The starting design is a 91-residue helical minibinder, modelled against a DUF3870 domain-containing protein from Bacillota. It rests on the target mainly through its second and fourth helices.

Target sequence: MTQAPQSSKLGHRTATGVISVKYESAYFCGYAKLPSALPTTVTNSGLTLGLLLELETGTILDASVTLLSELAIKMVKSYVIGKNIVDDYESISQEVLYRHQGVAAKPIIKALTDIRRAYIEYMEKNSFFLRS

Starting binder: SEEKYKEIEKKQEKIAEEVVKKMVKEYKEDKDMSKFDAMMTLPKYLRKEFKKLMKEYPEEGKDLEVRVALLRQLIRMGKEKFAEAIEEADQ

Predicted structure:
Amino acid sequence: MTQAPQSSKLGHRTATGVISVKYESAYFCGYAKLPSALPTTVTNSGLTLGLLLELETGTILDASVTLLSELAIKMVKSYVIGKNIVDDYESISQEVLYRHQGVAAKPIIKALTDIRRAYIEYMEKNSFFLRS
Amino acid sequence: SEEKYKEIEKKQEKIAEEVVKKMVKEYKEDKDMSKFDAMMTLPKYLRKEFKKLMKEYPEEGKDLEVRVALLRQLIRMGKEKFAEAIEEADQ
């Protein structure tokens, strides 16, 4: 870690900008039900996808998912971390469909869709135009 | 390297200027486009240009924290320049 831009060097311009955010990042989550093809005793089972989003850019900084397998969690993190929740939605969804074989694939995509919508709405309401 | 980041910043200034000129033109030409619509579209154009820029700087783009900081810098530049350009037009 040597010559990377530091927050102080890159952040000075934002102190005087028209646009500000109250916090640099926020947690967004989405919920989806697992397919009913499973026994009815698990019909209330759900999947929660959590994303830590850098608010100004839409970059996915970290992820969590309510899956039991550590390998499955690692894979979900690999699909999303570093991607953009707005721009990369289609490529993430395609990667999940092809690489996450099992009942959780479509639930993950559903949760992702809801997070994307929530992020867009959050930014429209909280970041740009109501603070001038 | 510090020289690389100064180089990136200069390219970012040029990108921001060009994208803002495009966004201002679209905003003025489209009677149905609100200022909110433009401000939501502007970051999309900036991110598209940022992906091209990061192809020129693959080492700096590998580190997620660095890439996020650079992208945040570009978006802030663009939004600030756009806000100034729109305020002048409204004068």

On binder helix 4, Leu64 lies against the target's Gly82, and Arg67 hydrogen bonds to that glycine's backbone. Val68 sits on the target's Glu54 and Thr59, while Leu71 and Ile75 cover its Thr57. Arg72 and Arg76 form salt bridges with target Glu54 and Glu56, respectively. From helix 2, Arg47 and Lys51 pair with the target's Asp87 and Asp88, and Met40 touches its Glu124. All structures and binding outcomes here are computed, and none has been measured.

The first step, K14E+L64K+M77E, is predicted to be strongly deleterious. The binder's Leu64 had rested on target Gly82, whereas Lys14 and Met77 had no stable contact, and the variant cannot be placed reliably. A lysine may be a poor cover for exposed glycine backbone, but the other swaps could equally disturb the binder's fold. The start remains the working design.

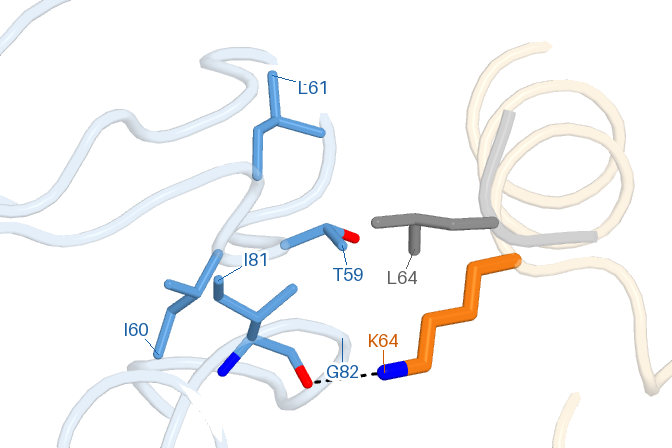
L64K near target Leu61, Ile81 and Gly82, with the old side chain in gray, the new one in orange and target residues in blue. These views use one predicted model apiece and draw its polar contacts as dashes; the text follows the consensus of the predictions, so the two can differ.

With F36Y+M40S, predicted affinity falls sharply. Both positions are on binder helix 2, where Phe36 grazed the target's Phe129 and Met40 lay against its Glu124. No dependable binding mode remains. The pair adds a hydroxyl and removes a long nonpolar side chain, which suggests that this patch prefers to stay hydrophobic.

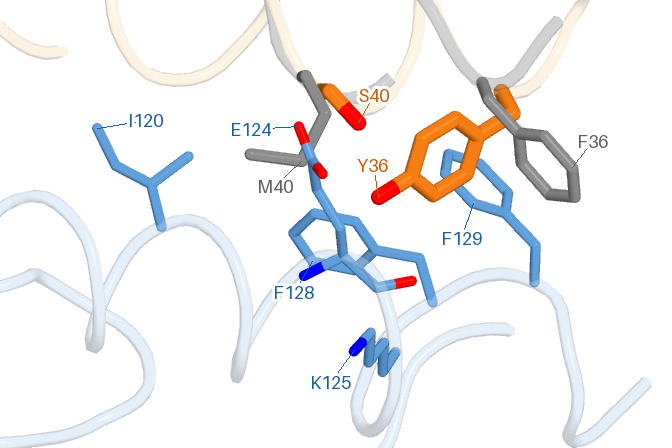
F36Y+M40S overlaid on the earlier pose, near target Glu124 and Phe129.

M40R+Q73Y is expected to be a much weaker binder. Arginine might seem a natural partner for target Glu124, which Met40 touched, but the model finds no convincing complex. Gln73 on helix 4 had no lasting contact. Both serine and arginine at 40 fit a need for nonpolar bulk, though neither is tested alone.

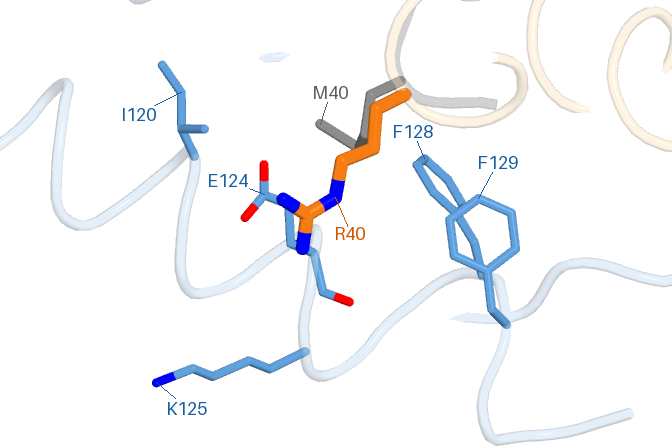
M40R superimposed on the earlier pose, beside target Ile120, Glu124 and Phe128.

E29A+L70F is predicted to be beneficial, and it becomes the working design. Position 29 on helix 1 stays clear of the target. On helix 4, Leu70 had no steady partner, but Phe70 now leans on the target's Pro5 as the pose shifts, and the binder's Ala69 joins it. Proline offers a nonpolar ring to pack against, so engaging this N-terminal loop is a plausible source of the gain, although E29A may contribute.

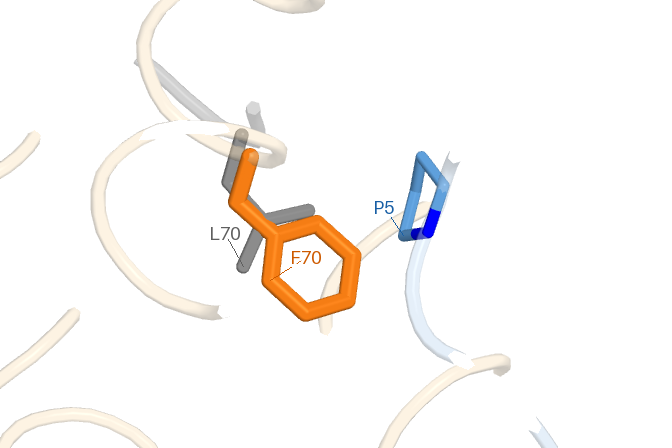
L70F next to target Pro5.

Predicted affinity drops steeply for E2D+R47S+A83Y. The binder's Arg47 had lain along target Asn84 and Asp87 and formed a salt bridge with the aspartate, which a short, neutral serine cannot do. Glu2 only brushed target Thr2, and Ala83 had no regular contact. The variant has no reliable pose, with the lost charge pair the likeliest cause.

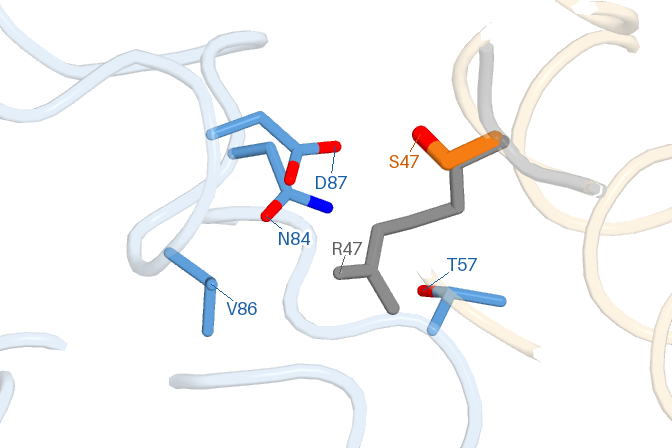
R47S laid over the earlier pose, near target Asn84 and Asp87.

The helix 4 pair R72V+I75V is also predicted to be highly deleterious. Arg72 had paired with target Glu54, hydrogen bonded to Ser7 and touched Glu56, while Ile75 covered Thr57. Valine has neither the charge of the first nor the reach of the second, and it is a mediocre helix former. Any of these could explain why the complex is no longer well defined.

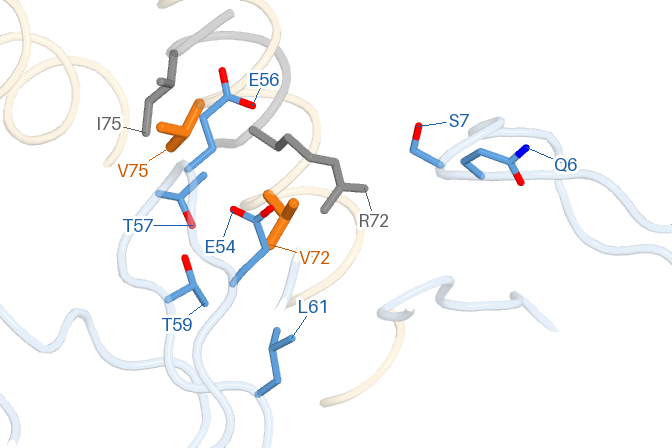
R72V+I75V facing target Ser7, Glu54, Glu56 and Thr57.

K51L+L71I+A83G is expected to bind far more weakly, and it yields no trustworthy pose. Leucine cannot replace the salt bridge from binder Lys51 to target Asp88. Isoleucine changes the shape that position 71 presents to target Thr57. Ala83 had no steady contact, but glycine there may loosen helix 4, so all three swaps are suspects.

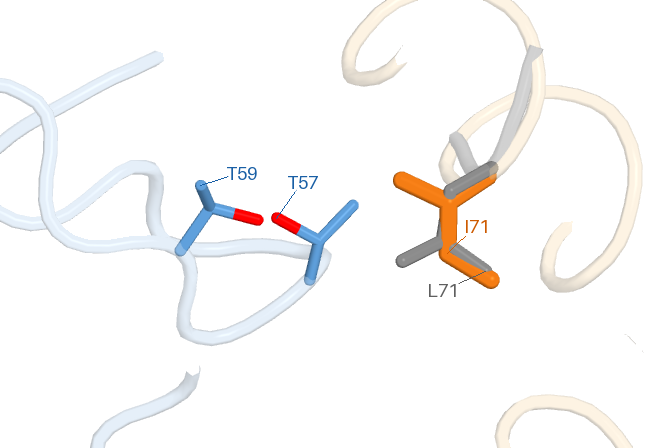
L71I placed on the earlier pose, beside target Thr57 and Thr59.

With K25E+F82L, predicted affinity rises, and both swaps are carried forward. Neither binder position, 25 on helix 1 or 82 on helix 4, makes a stable target contact before or after. The contacts therefore don't explain the gain, which may come indirectly through the binder's own packing or charge.

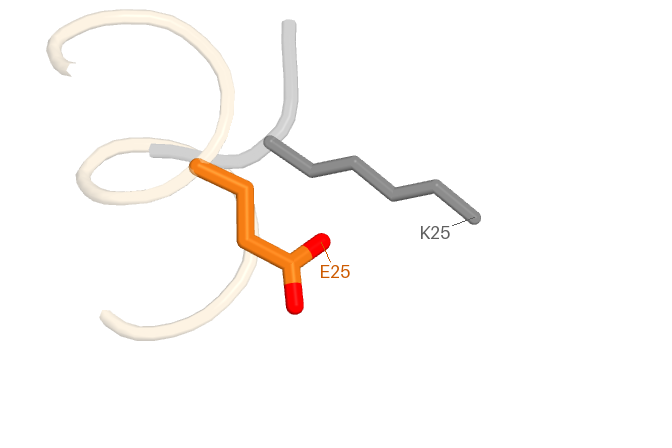
K25E, with no target residue close enough to be drawn.

F36W+R47T is predicted to be very deleterious. The binder's Phe36 lightly touched target Glu124 and Ser127, and Arg47 held its salt bridge to Asp87. The model cannot settle on a placement for the variant. Threonine, like serine, is too short and lacks the charge to stand in for arginine, and the larger tryptophan may also fit poorly.

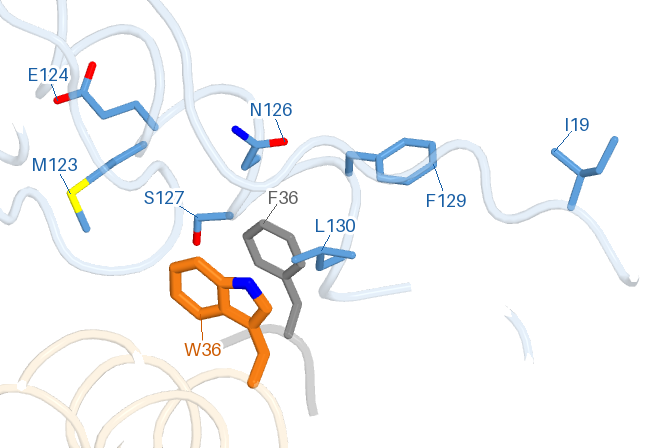
F36W near target Ile19, Glu124, Ser127 and Phe129.

L71I+E87D looks conservative but is expected to be a much weaker binder. Ile71 still meets target Thr57, and binder position 87 stays out of the interface. The losses appear elsewhere: binder Tyr5 lets go of target Gln3 and Ala4, and Leu64 leaves Gly82. Branching closer to the backbone at 71 may alter how helix 4 sits, although aspartate at 87 could also weaken that helix.

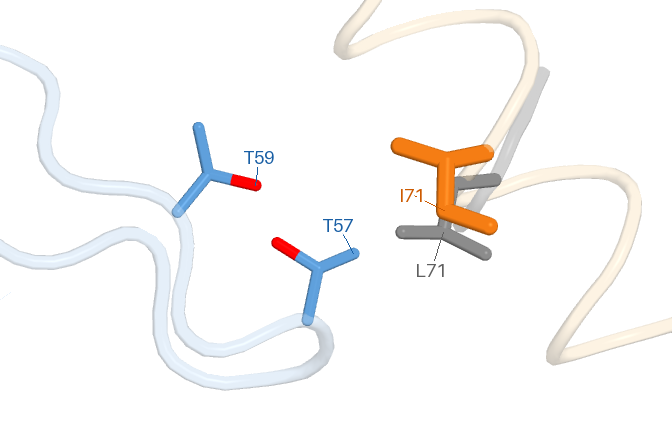
L71I against target Thr57 and Thr59.

For K35W+F36L on helix 2, predicted affinity falls a long way. Lys35 had no persistent contact, Phe36 only skimmed target Glu124 and Ser127, and the variant has no clear binding mode. Such light contacts explain little. Tyrosine, tryptophan and leucine at 36 have all accompanied large predicted losses, hinting that phenylalanine's exact shape matters, but each came with another swap.

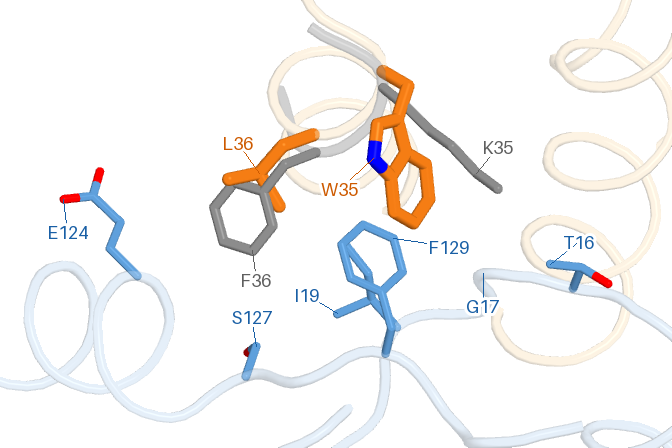
K35W+F36L overlaid on the earlier pose, near target Gly17, Ile19, Ser127 and Phe129.

R76H+E80K is predicted to be neutral, so the working design stays as it is. Binder Arg76 had a salt bridge to target Glu56 but also sat near the like charge of target Lys9. His76 keeps only the packing on Glu56, while Lys80 rests on target Val18, which Glu80 just grazed. The pose shifts, and binder Ile75 and Lys79 both reach Glu56, the lysine through a salt bridge that may make up for the lost one.

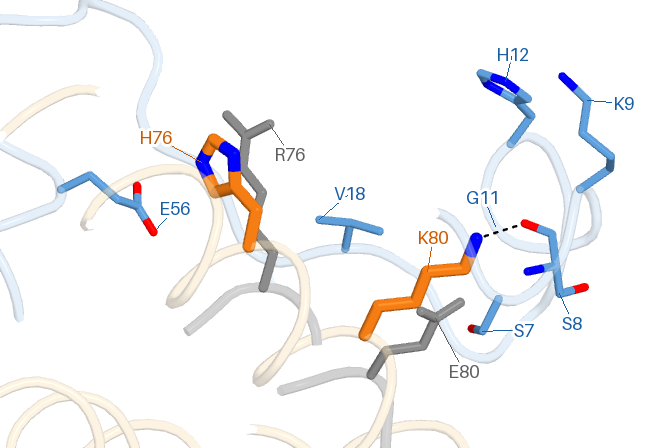
R76H+E80K near target Lys9, Val18 and Glu56.

Predicted affinity is essentially unchanged by E80D+A83L, which is not kept. Asp80 trades the faint contact with target Val18 for packing on Arg13, and Leu83 just reaches target Gly17. The binder's Glu2 also settles against target Thr2. These contacts seem too peripheral to matter much.

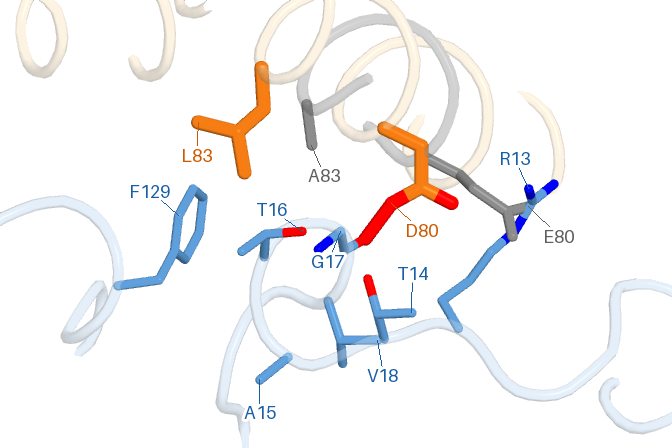
E80D+A83L beside target Arg13, Gly17 and Val18.

D63L+E80Q is likewise expected to bind about as well as the working design, and it is set aside. Position 63, in a binder loop, stays off the target. Gln80 lies on target Val18, and binder Ile75 and Lys79 again engage Glu56. Position 80 has now accepted positive, negative and neutral side chains, so its charge appears unimportant.

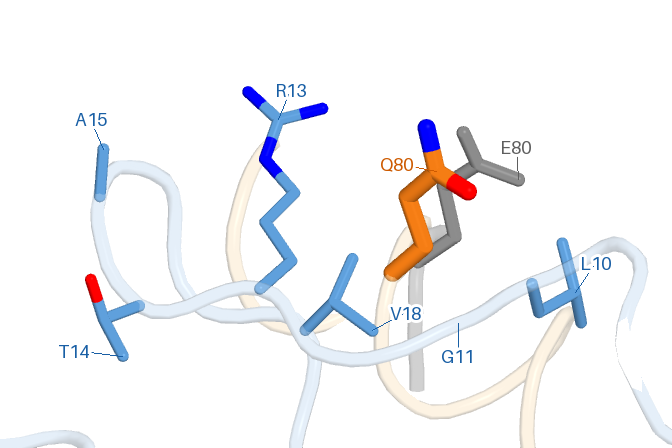
E80Q near target Arg13, Ala15 and Val18.

L71F+K79R is predicted to be severely deleterious, leaving no credible pose. Binder Leu71 had covered target Thr57, and Lys79 had no steady contact in the working design. A phenyl ring may be too bulky for the space over the threonine. Together with the isoleucine variants, this suggests a site that is particular about shape, though K79R cannot be excluded.

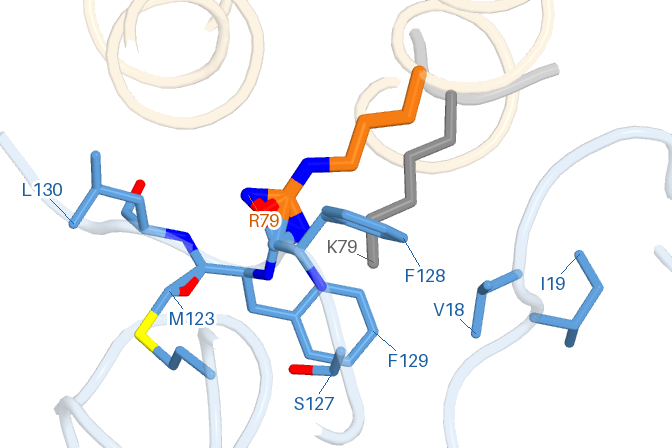
K79R near target Val18, Ile19 and Phe129.

R47T+R67S+E87V is expected to be a far weaker binder. It removes the arginine that paired with target Asp87 and the arginine that hydrogen bonded to the Gly82 backbone, while binder Glu87 had no stable contact to lose. The variant cannot be positioned with confidence, probably because short hydroxyl side chains cannot span the gap to this target loop.

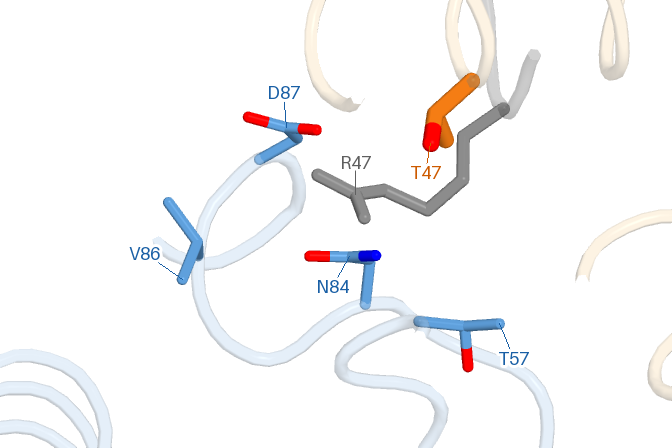
R47T near target Asn84, Val86 and Asp87.

Predicted affinity rises with E18K+F70L+A89V, which becomes the working design. Binder positions 18 and 89 have no steady target contact either way. Position 70 returns to leucine and still rests on target Pro5, so that contact does not need an aromatic ring. Binder Tyr5 now also meets Pro5, and Lys79 packs on target Val18. These additions may account for the gain, but no single swap can take the credit.

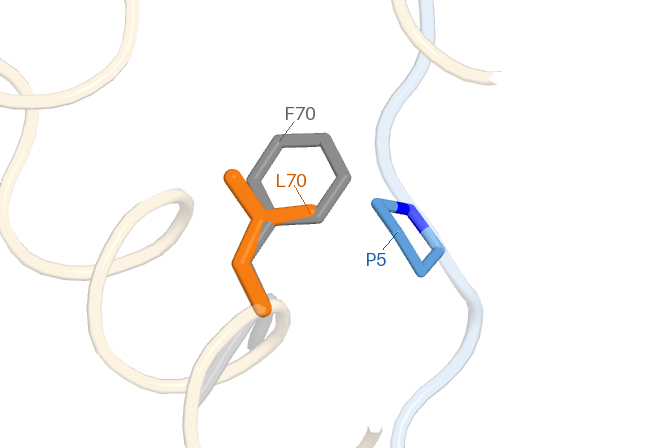
F70L beside target Pro5.

L64Y+R72Q is predicted to be strongly deleterious and is discarded. Binder Leu64 had lain on target Gly82, and Arg72 had paired with Glu54 while touching Glu56. No well-defined complex remains. Glutamine, like valine earlier, gives up the positive charge facing those glutamates, and tyrosine, like lysine, may suit the glycine surface less well than leucine.

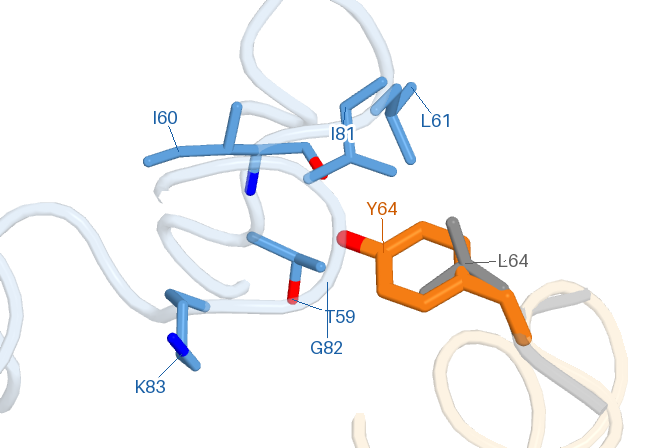
L64Y superimposed on the earlier pose, near target Leu61, Ile81 and Gly82.

The best design overall is the one produced by E18K+F70L+A89V. Relative to the start it carries E18K+K25E+E29A+F82L+A89V, and it is expected to be a much stronger binder, with a confidently modelled interface.

Final binder: SEEKYKEIEKKQEKIAEKVVKKMVEEYKADKDMSKFDAMMTLPKYLRKEFKKLMKEYPEEGKDLEVRVALLRQLIRMGKEKLAEAIEEVDQ

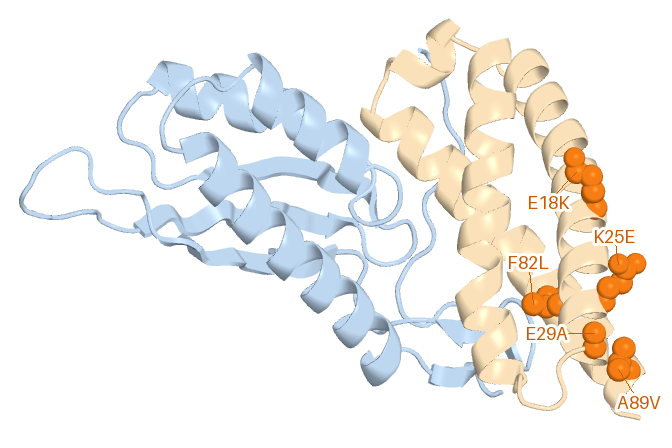
The final complex, with the target in pale blue, the binder in pale orange and the side chains that differ from the start as orange spheres.

None of the retained swaps makes a steady target contact, so their effect is presumably indirect. The original contacts to the target's acidic loops survive, and the footprint widens. Binder Tyr5, Leu70 and Gln73 gather around target Pro5, with Tyr5 also hydrogen bonding to the Gln3 backbone. Phe36, Met39 and Met40 pack on target Ile19, with Phe36 reaching Phe129 and Met40 reaching Met123. Lys79 hydrogen bonds to the Ile19 backbone, and Lys35 and Ala83 lie on target Gly17.

For this target, the predictions favor long, positive side chains facing its carboxylates: binder Arg47 at Asp87, Arg72 at Glu54 and, on thinner evidence, Lys51 at Asp88. They favor keeping Arg67 and Leu64 at target Gly82, and well-fitted aliphatic residues at 68, 71 and 75 over Thr57 and Thr59, especially leucine at 71. Phe36 and Met40 suit the nonpolar patch around target Ile19, and either leucine or phenylalanine at 70 can cover Pro5. Binder positions 63, 76 and 80 look more forgiving. The changes to avoid are shortening or neutralizing the arginines at 47 and 72, putting polar residues at 40 or 64, and reshaping 36 or 71, bearing in mind that every swap was judged alongside others.